# Substitutions in a minibinder against RsfS

The target is ribosomal silencing factor RsfS from a Clostridiaceae bacterium.

Target sequence: MDNENKNLSAFVNILEEKKAKDIRIIDISELTTIAHYFVIASGTSVTHIKSLADHLVDKLSENDIKPLRVEGYNSARWILLDYGDIVVHIFHEEDRDYYSLERLWQDGKFVESAKTSGNIDA

Starting binder sequence: MFEELRRELLEAIKRPPPYGLMFRIILFYVLLAFLRGRRADRETVRRVDRRIDARIREPTRAYYGEEISPEDWEDVIDDIIEYVRELLQ

Predicted starting complex, target first:
């Protein structure tokens, strides 16, 4: 888990650089093969949400980390960035409340780490 | 109970257009909430997850770059609902 925690910290730090709101990490690996973790964050506008996605992709590509797919970018109400073991969700606040992924995944473990620079709420 | 579940699944996939991984996540998400309400164990949840994955990956190339028709989604949803019905009996 140390390597995954270091990777998670990078995702969180990059999202915080562009002021993503309410960043949450959920360990979903015990329930599904979709991913090991969801990283969930909010943006305040279409422009902000696109900039969060763009920044994440740009910064991770500096270390040769590229997403397998990006979904929902054009509408930017929910952008999904699939990094394999980590899937990032960037929502407009209204759509985040509608889907409430973190509430229904309560059996997933919220990840907290002293090495994580972001505020990961439980 | 299962007619309500079907309605919820169909409503959940109308917004946004269903593509690849979002669709799988939406289906699993609605089903997880349903299974929790029925106090299903974790193994039942994993079996449903695997059924969704198999139904999305194998039967249709559309998930790999094409939009999926509403009828194809209804067939997937109906298959998954029948599978869940069998698991909970």
């Amino acid at each position: 888990m140390d390597n995954e925690n270091k990777n998670l910290s990078a995702f969180v730090n990059i999202l915080e650089e562009k002021k993503a709101k309410d960043i949450r990490i959920i360990d979903i690996s015990e329930l599904t093969t979709i991913a090991h973790y969801f990283v969930i964050a909010s943006g305040t506008s279409v422009t902000h949400i696109k900039s969060l996605a763009d920044h994440l992709v740009d910064k991770l590509s500096e270390n040769d980390i590229k997403p397998l797919r990006v979904e929902g970018y054009n509408s930017a109400r929910w952008i999904l960035l699939d990094y394999g073991d980590i899937v990032v969700h960037i929502f407009h606040e209204e759509d985040r409340d509608y889907y409430s992924l973190e509430r229904l995944w309560q059996d997933g473990k919220f990840v907290e780490s002293a090495k994580t620079s972001g505020n990961i709420d439980a | 109970m299962f007619e309500e579940l079907r309605r919820e699944l169909l409503e959940a996939i109308k917004r946004p257009p269903p593509y690849g991984l979002m669709f799988r996540i939406i289906l699993f998400y609605v089903l997880l909430a349903f299974l929790r309400g029925r106090r299903a164990d974790r193994e039942t949840v994993r079996r449903v997850d695997r059924r969704i994955d198999a139904r999305i990956r194998e039967p249709t190339r559309a998930y790999y770059g094409e939009e999926i028709s509403p009828e194809d989604w209804e067939d997937v949803i109906d298959d998954i609902i029948e599978y869940v019905r069998e698991l909970l009996q």

All structures and binding effects here are computed estimates, and none has been tested by experiment.

## 1. R15K and D49N

Binder R15 forms a salt bridge with target D95, and binder D49 hydrogen-bonds to target T32 and T33. Predicted affinity falls relative to the template (the best design so far), which is kept. K15 loses the bridge, while N49 bonds to the target L31 backbone instead. Either change could be responsible.

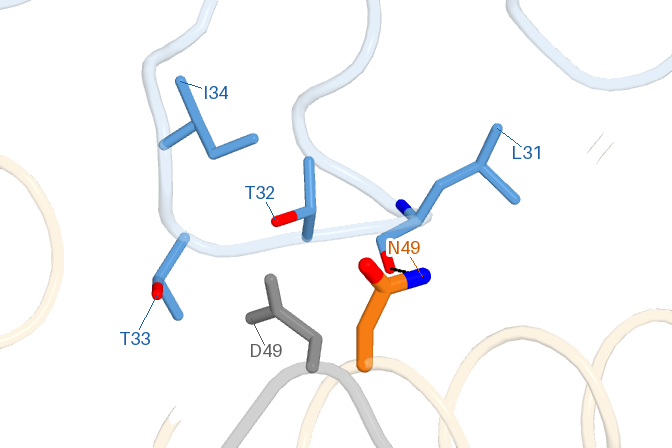
D49N near target L31, T32 and T33, with the old side chain gray, the new one orange and target residues blue. Each close-up shows one of several predicted models, with close polar atoms joined by dashes; the text goes by what most predictions agree on, which may be fewer bonds.

## 2. A12K and R36Q

Binder A12 grazes target Y99, and binder R36 pairs with target D107. This variant is predicted to bind more strongly, and it becomes the template. K12 lies against target Y98 and Y99, while Q36 gives up the salt bridge and meets target W105. Added aromatic contact may explain the gain.

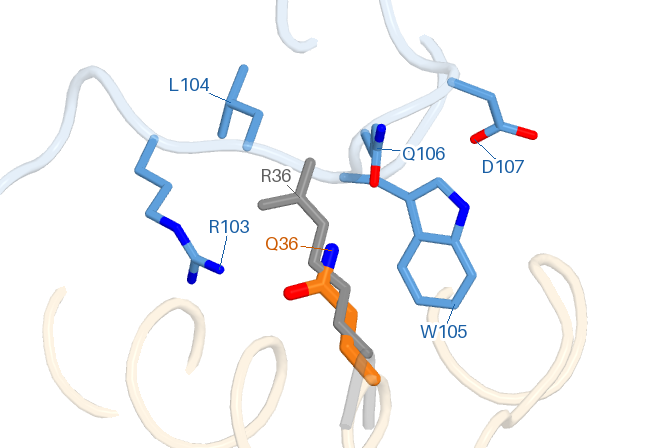
R36Q beside target L104, W105 and D107.

## 3. L21T and D49T

Binder L21 rests against target R69, L80 and D82, while D49 bonds to target T32 and T33. Under these substitutions, predicted affinity moves downward. T21 gains a hydrogen bond to target D82 but leaves R69, and T49 loses the threonine bonds. Both losing variants so far remove D49, suggesting that its carboxylate matters.

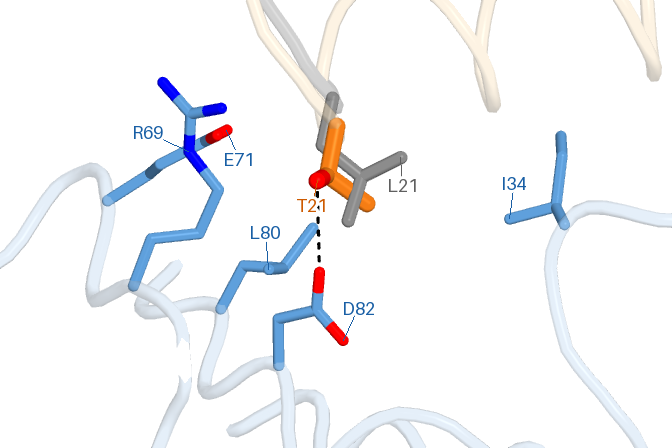
L21T among target R69, L80 and D82.

## 4. K12I, I25V and Y64Q

Binder K12 contacts target Y98 and Y99, I25 meets target I34, F38 and L101, and Y64 touches target R69. The variant is predicted to perform worse than the template. I12 loses the tyrosines, Q64 hardly reaches R69, and V25 trades L101 for target H89. The lost contacts at 12 and 64 are plausible causes.

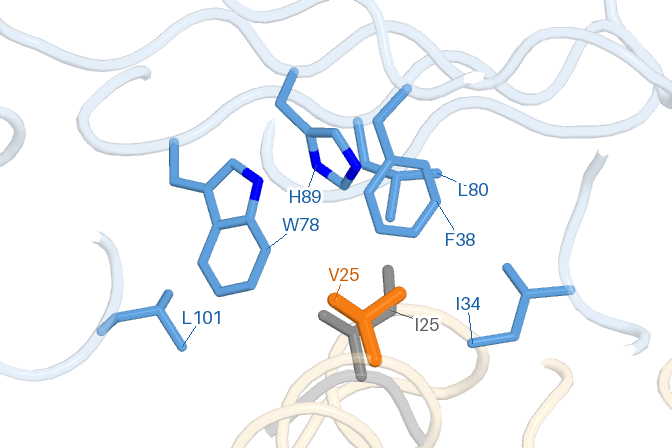
I25V facing target I34, F38, H89 and L101.

## 5. R15I, I26L and A40M

Binder R15 pairs with target D95, I26 sits against target W78 and Y99, and A40 brushes target W105. Predicted affinity is severely compromised. I15 cannot form the salt bridge, M40 finds no stable partner, and L26 keeps both aromatic neighbors. These contacts do not readily explain so large a drop.

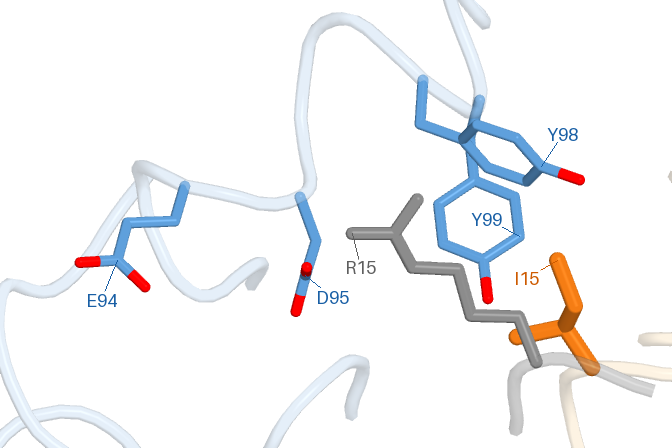
R15I near target D95, Y98 and Y99.

## 6. I25A, Y29F and D41Y

Binder I25 and Y29 both contact target F38 and L101, with Y29 also bonding to the L101 backbone, while binder D41 has no stable partner. Binding is expected to be on par with the template, which stays. A25 makes little contact and F29 loses the hydrogen bond. New contacts, F29 with target W105 and Y41 with target F110, may compensate.

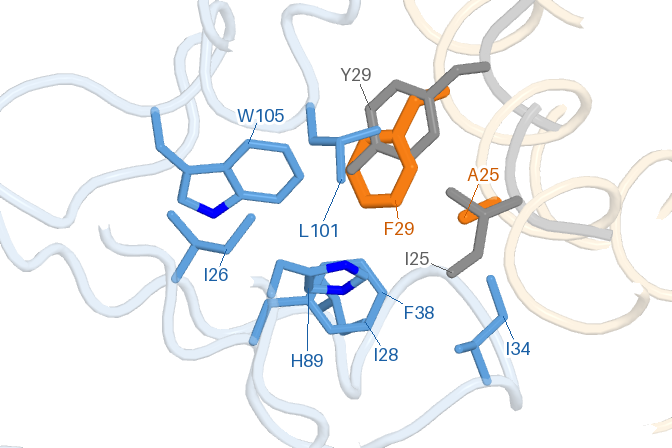
Y29F and I25A near target F38, L101 and W105.

## 7. L21F, I26H and F28V

Binder L21 adjoins target L80, I26 meets target W78 and Y99, and F28 covers target L31, T32 and I34. Modeled affinity moves sharply downward. F21 adds target I34 and V87, but H26 loses W78 and V28 keeps only I34. Polar histidine may suit the aromatic patch poorly, though no substitution is isolated.

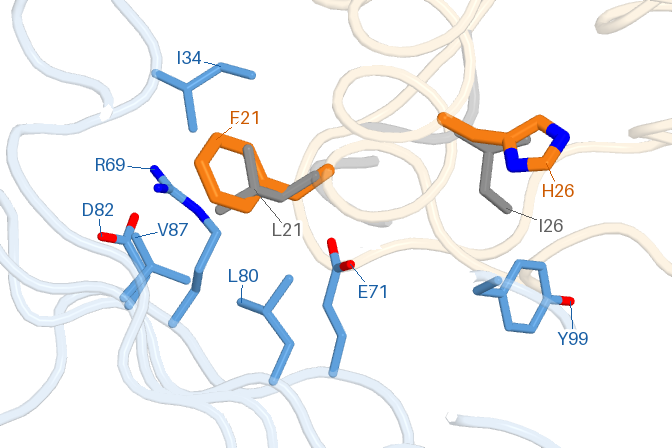
L21F and I26H near target L80, V87 and Y99.

## 8. I25D and Y64R

Binder I25 occupies the pocket of target I34, F38 and L101, and Y64 leans on target R69. The variant is expected to perform far worse than the template. D25 hydrogen-bonds to target H89 but loses I34 and L101, and R64 makes no lasting contact. One hydrogen bond probably cannot repay stripping water from a carboxylate.

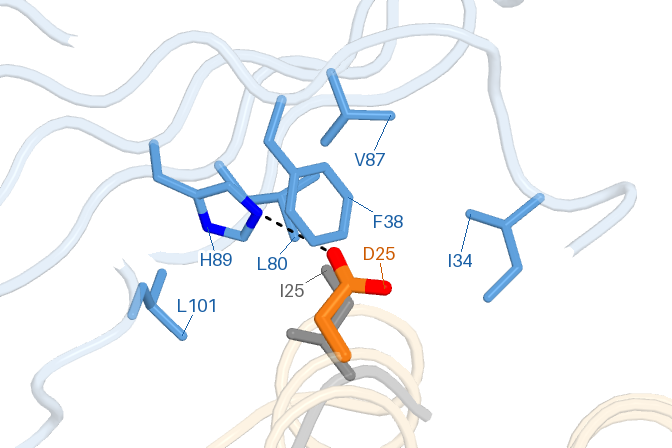
I25D among target I34, F38, H89 and L101.

## 9. K12R and I25S

Binder K12 lies along target Y98 and Y99, and I25 fills the nonpolar pocket. Predicted affinity is greatly reduced. R12 bonds to the target Y98 backbone but loses the tyrosine packing, and S25 retains only target F38. Since alanine at 25 is tolerated in variant 6, polarity or the change at 12 seems a likelier cause than size alone.

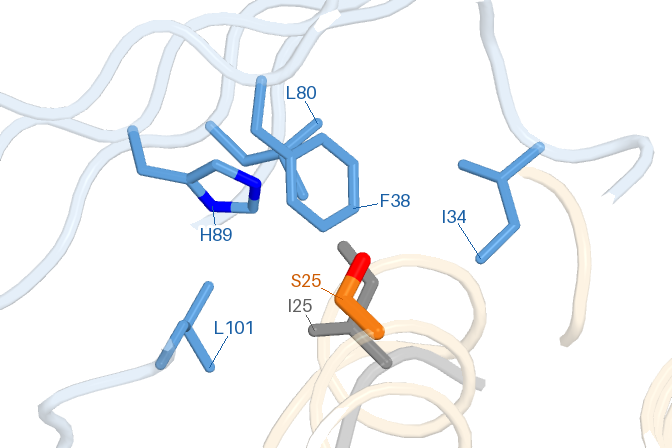
I25S facing target I34, F38 and L101.

## 10. E11I and R46H

Binder E11 skims target Y98, while R46 bonds to the target E30 backbone and touches target L31. The variant is predicted to bind about as well as the template, which stays. Both new residues reproduce the old contacts, consistent with the unchanged outcome.

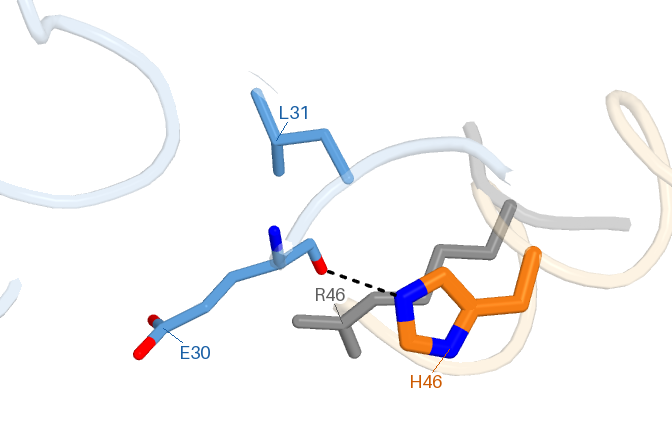
R46H beside target E30 and L31.

## 11. Q36R and R42L

Binder Q36 touches target W105, and R42 forms a salt bridge with target E30. Predicted affinity does not move appreciably, and the template stays. R36 regains its bridge to target D107, while L42 loses the bridge to E30 but still touches target L31. The changes may cancel, or neither bridge may matter much.

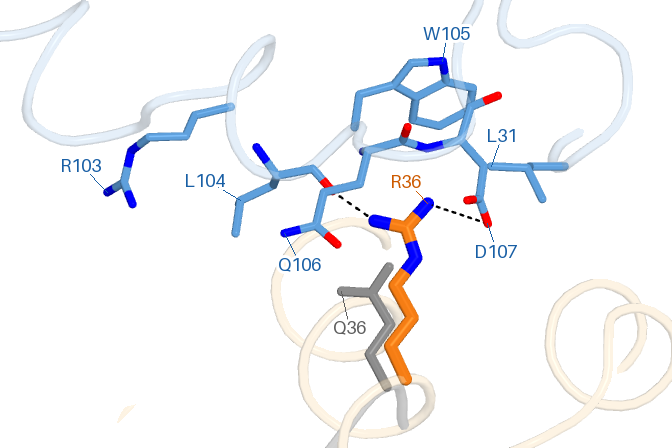
Q36R near target L104, W105 and D107.

## 12. P18I, I25V and Y29N

Binder P18 has no stable contact, I25 meets target I34, F38 and L101, and Y29 meets target F38, L101 and L104. The variant is predicted to outperform the template and replaces it. V25 keeps the pocket contacts and adds target W78 and H89, N29 bonds to the target Y99 backbone, and I18 brushes Y99. Replacing bulky Y29 may let the helix seat better. I25V also appears in variant 4, which is predicted to be weaker, so its value may depend on context.

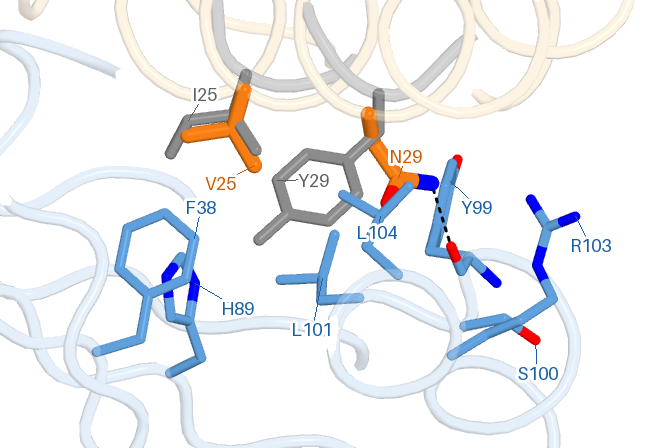
I25V and Y29N near target F38, H89, Y99 and L101.

## 13. E11F and L32Q

Binder E11 only grazes target Y98, whereas L32 nestles among target L104, W105 and F110. Predicted affinity is severely compromised. Modeling yields no reliable bound arrangement, so new contacts cannot be assigned. A polar amide in this hydrophobic cluster is a plausible cause, but F11 cannot be excluded.

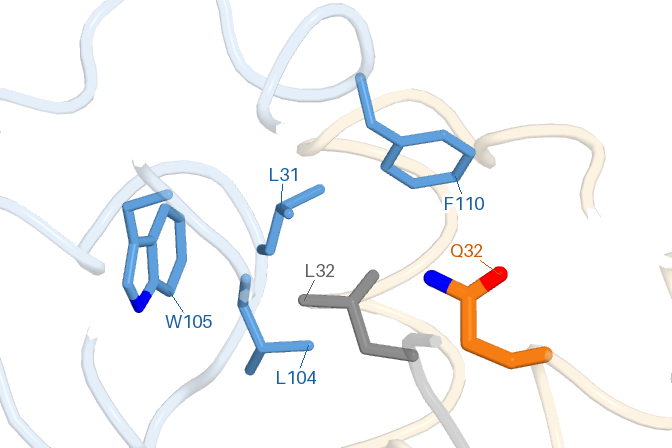
L32Q near target L104, W105 and F110, with the variant superimposed on the template's pose.

## 14. F28Y, L32V and A40T

Binder F28 covers target L31, T32, I34 and W105, L32 contacts target L104, W105 and F110, and A40 skims F110. The variant is predicted to bind more weakly than the template. Y28 trades L31 and W105 for L104, V32 scarcely reaches L104, and T40 has no stable partner. Valine may be too short for the cluster.

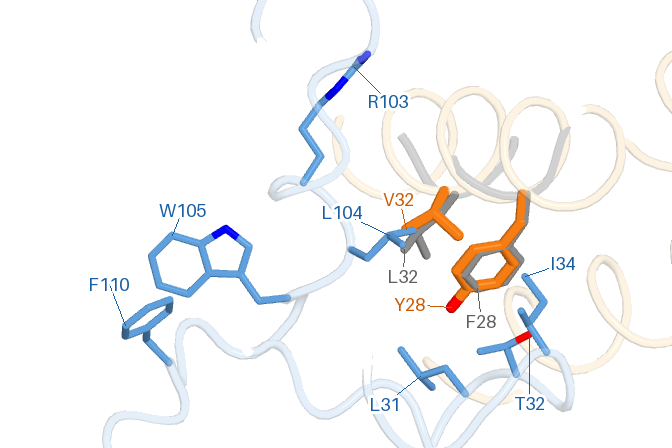
F28Y and L32V near target L31, L104, W105 and F110.

## 15. V25E and Q36R

Binder V25 sits among target I34, F38, W78, H89 and L101, and Q36 touches target F110. Predicted affinity moves steeply downward. E25 loses I34 and L101, although R36 restores the bridge to target D107. Because Q36R is tolerated in variant 11, a charge in the pocket is the likelier cause.

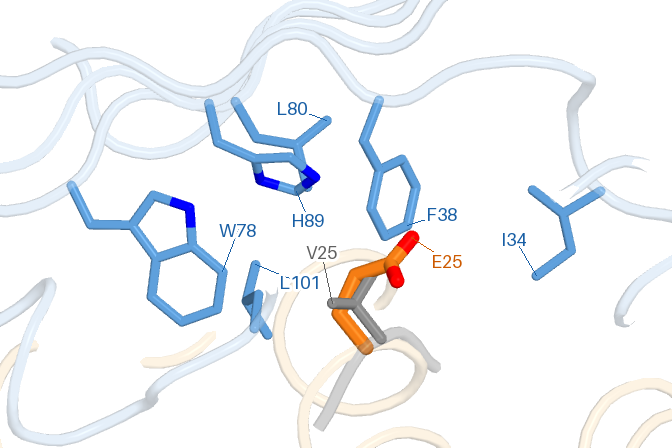
V25E among target I34, F38, H89 and L101.

## 16. R15H and R42L

Binder R15 and R42 form salt bridges with target D95 and E30, respectively. The variant is expected to perform on par with the template, which stays. Both bridges disappear and only glancing contacts remain. Neither bridge appears essential here, perhaps because water competes for these charges.

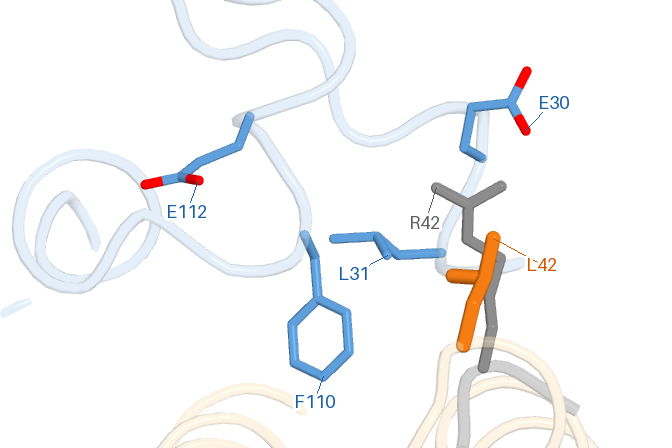
R42L near target E30, L31 and F110.

## 17. R15N and F28I

Binder R15 pairs with target D95, and F28 spans target L31, T32, I34 and W105. Predicted affinity is essentially unaltered, so the template stays. N15 makes no lasting contact and I28 keeps only W105. A new hydrogen bond from binder N29 to target W105 may offset these losses.

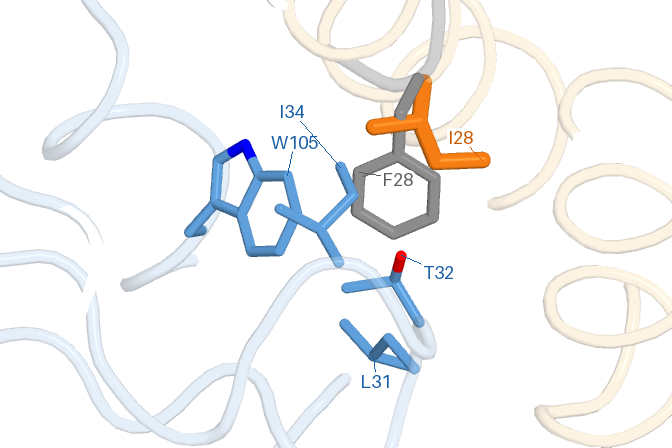
F28I beside target L31, I34 and W105.

## The resulting design

Variant 12 is the best overall, carrying A12K, P18I, I25V, Y29N and R36Q. Its interface is modeled with confidence, and it is predicted to bind far better than the starting design.

Final binder sequence: MFEELRRELLEKIKRPPIYGLMFRVILFNVLLAFLQGRRADRETVRRVDRRIDARIREPTRAYYGEEISPEDWEDVIDDIIEYVRELLQ

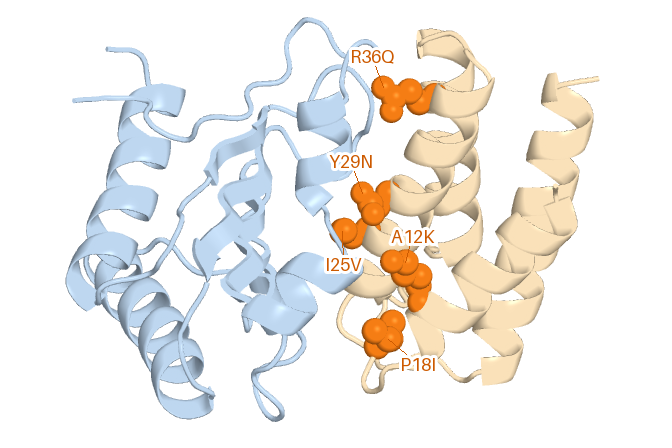
The final complex, with the target pale blue, the binder pale orange and side chains that differ from the start as orange spheres.

## What the predictions favor

Every variant combines substitutions, so these preferences are inferences. The binder's second helix carries most of the interface. Position 25 favors a compact nonpolar side chain facing target I34, F38 and L101. The predictions also favor leucine at 32 against target L104, W105 and F110, leucine at 21 against target L80, and isoleucine at 26 against target W78 and Y99. Position 28 accepts phenylalanine or isoleucine.

Around this core, the favored residues are binder K12 along target Y98 and Y99, N29 bonding to the target Y99 backbone, and D49 bonding to target T32 and T33. Salt bridges from binder positions 15, 36 and 42 appear individually dispensable. The substitutions to avoid are polar or charged residues at 25, polar or shorter ones at 32, and replacements of K12 or D49 that give up their contacts.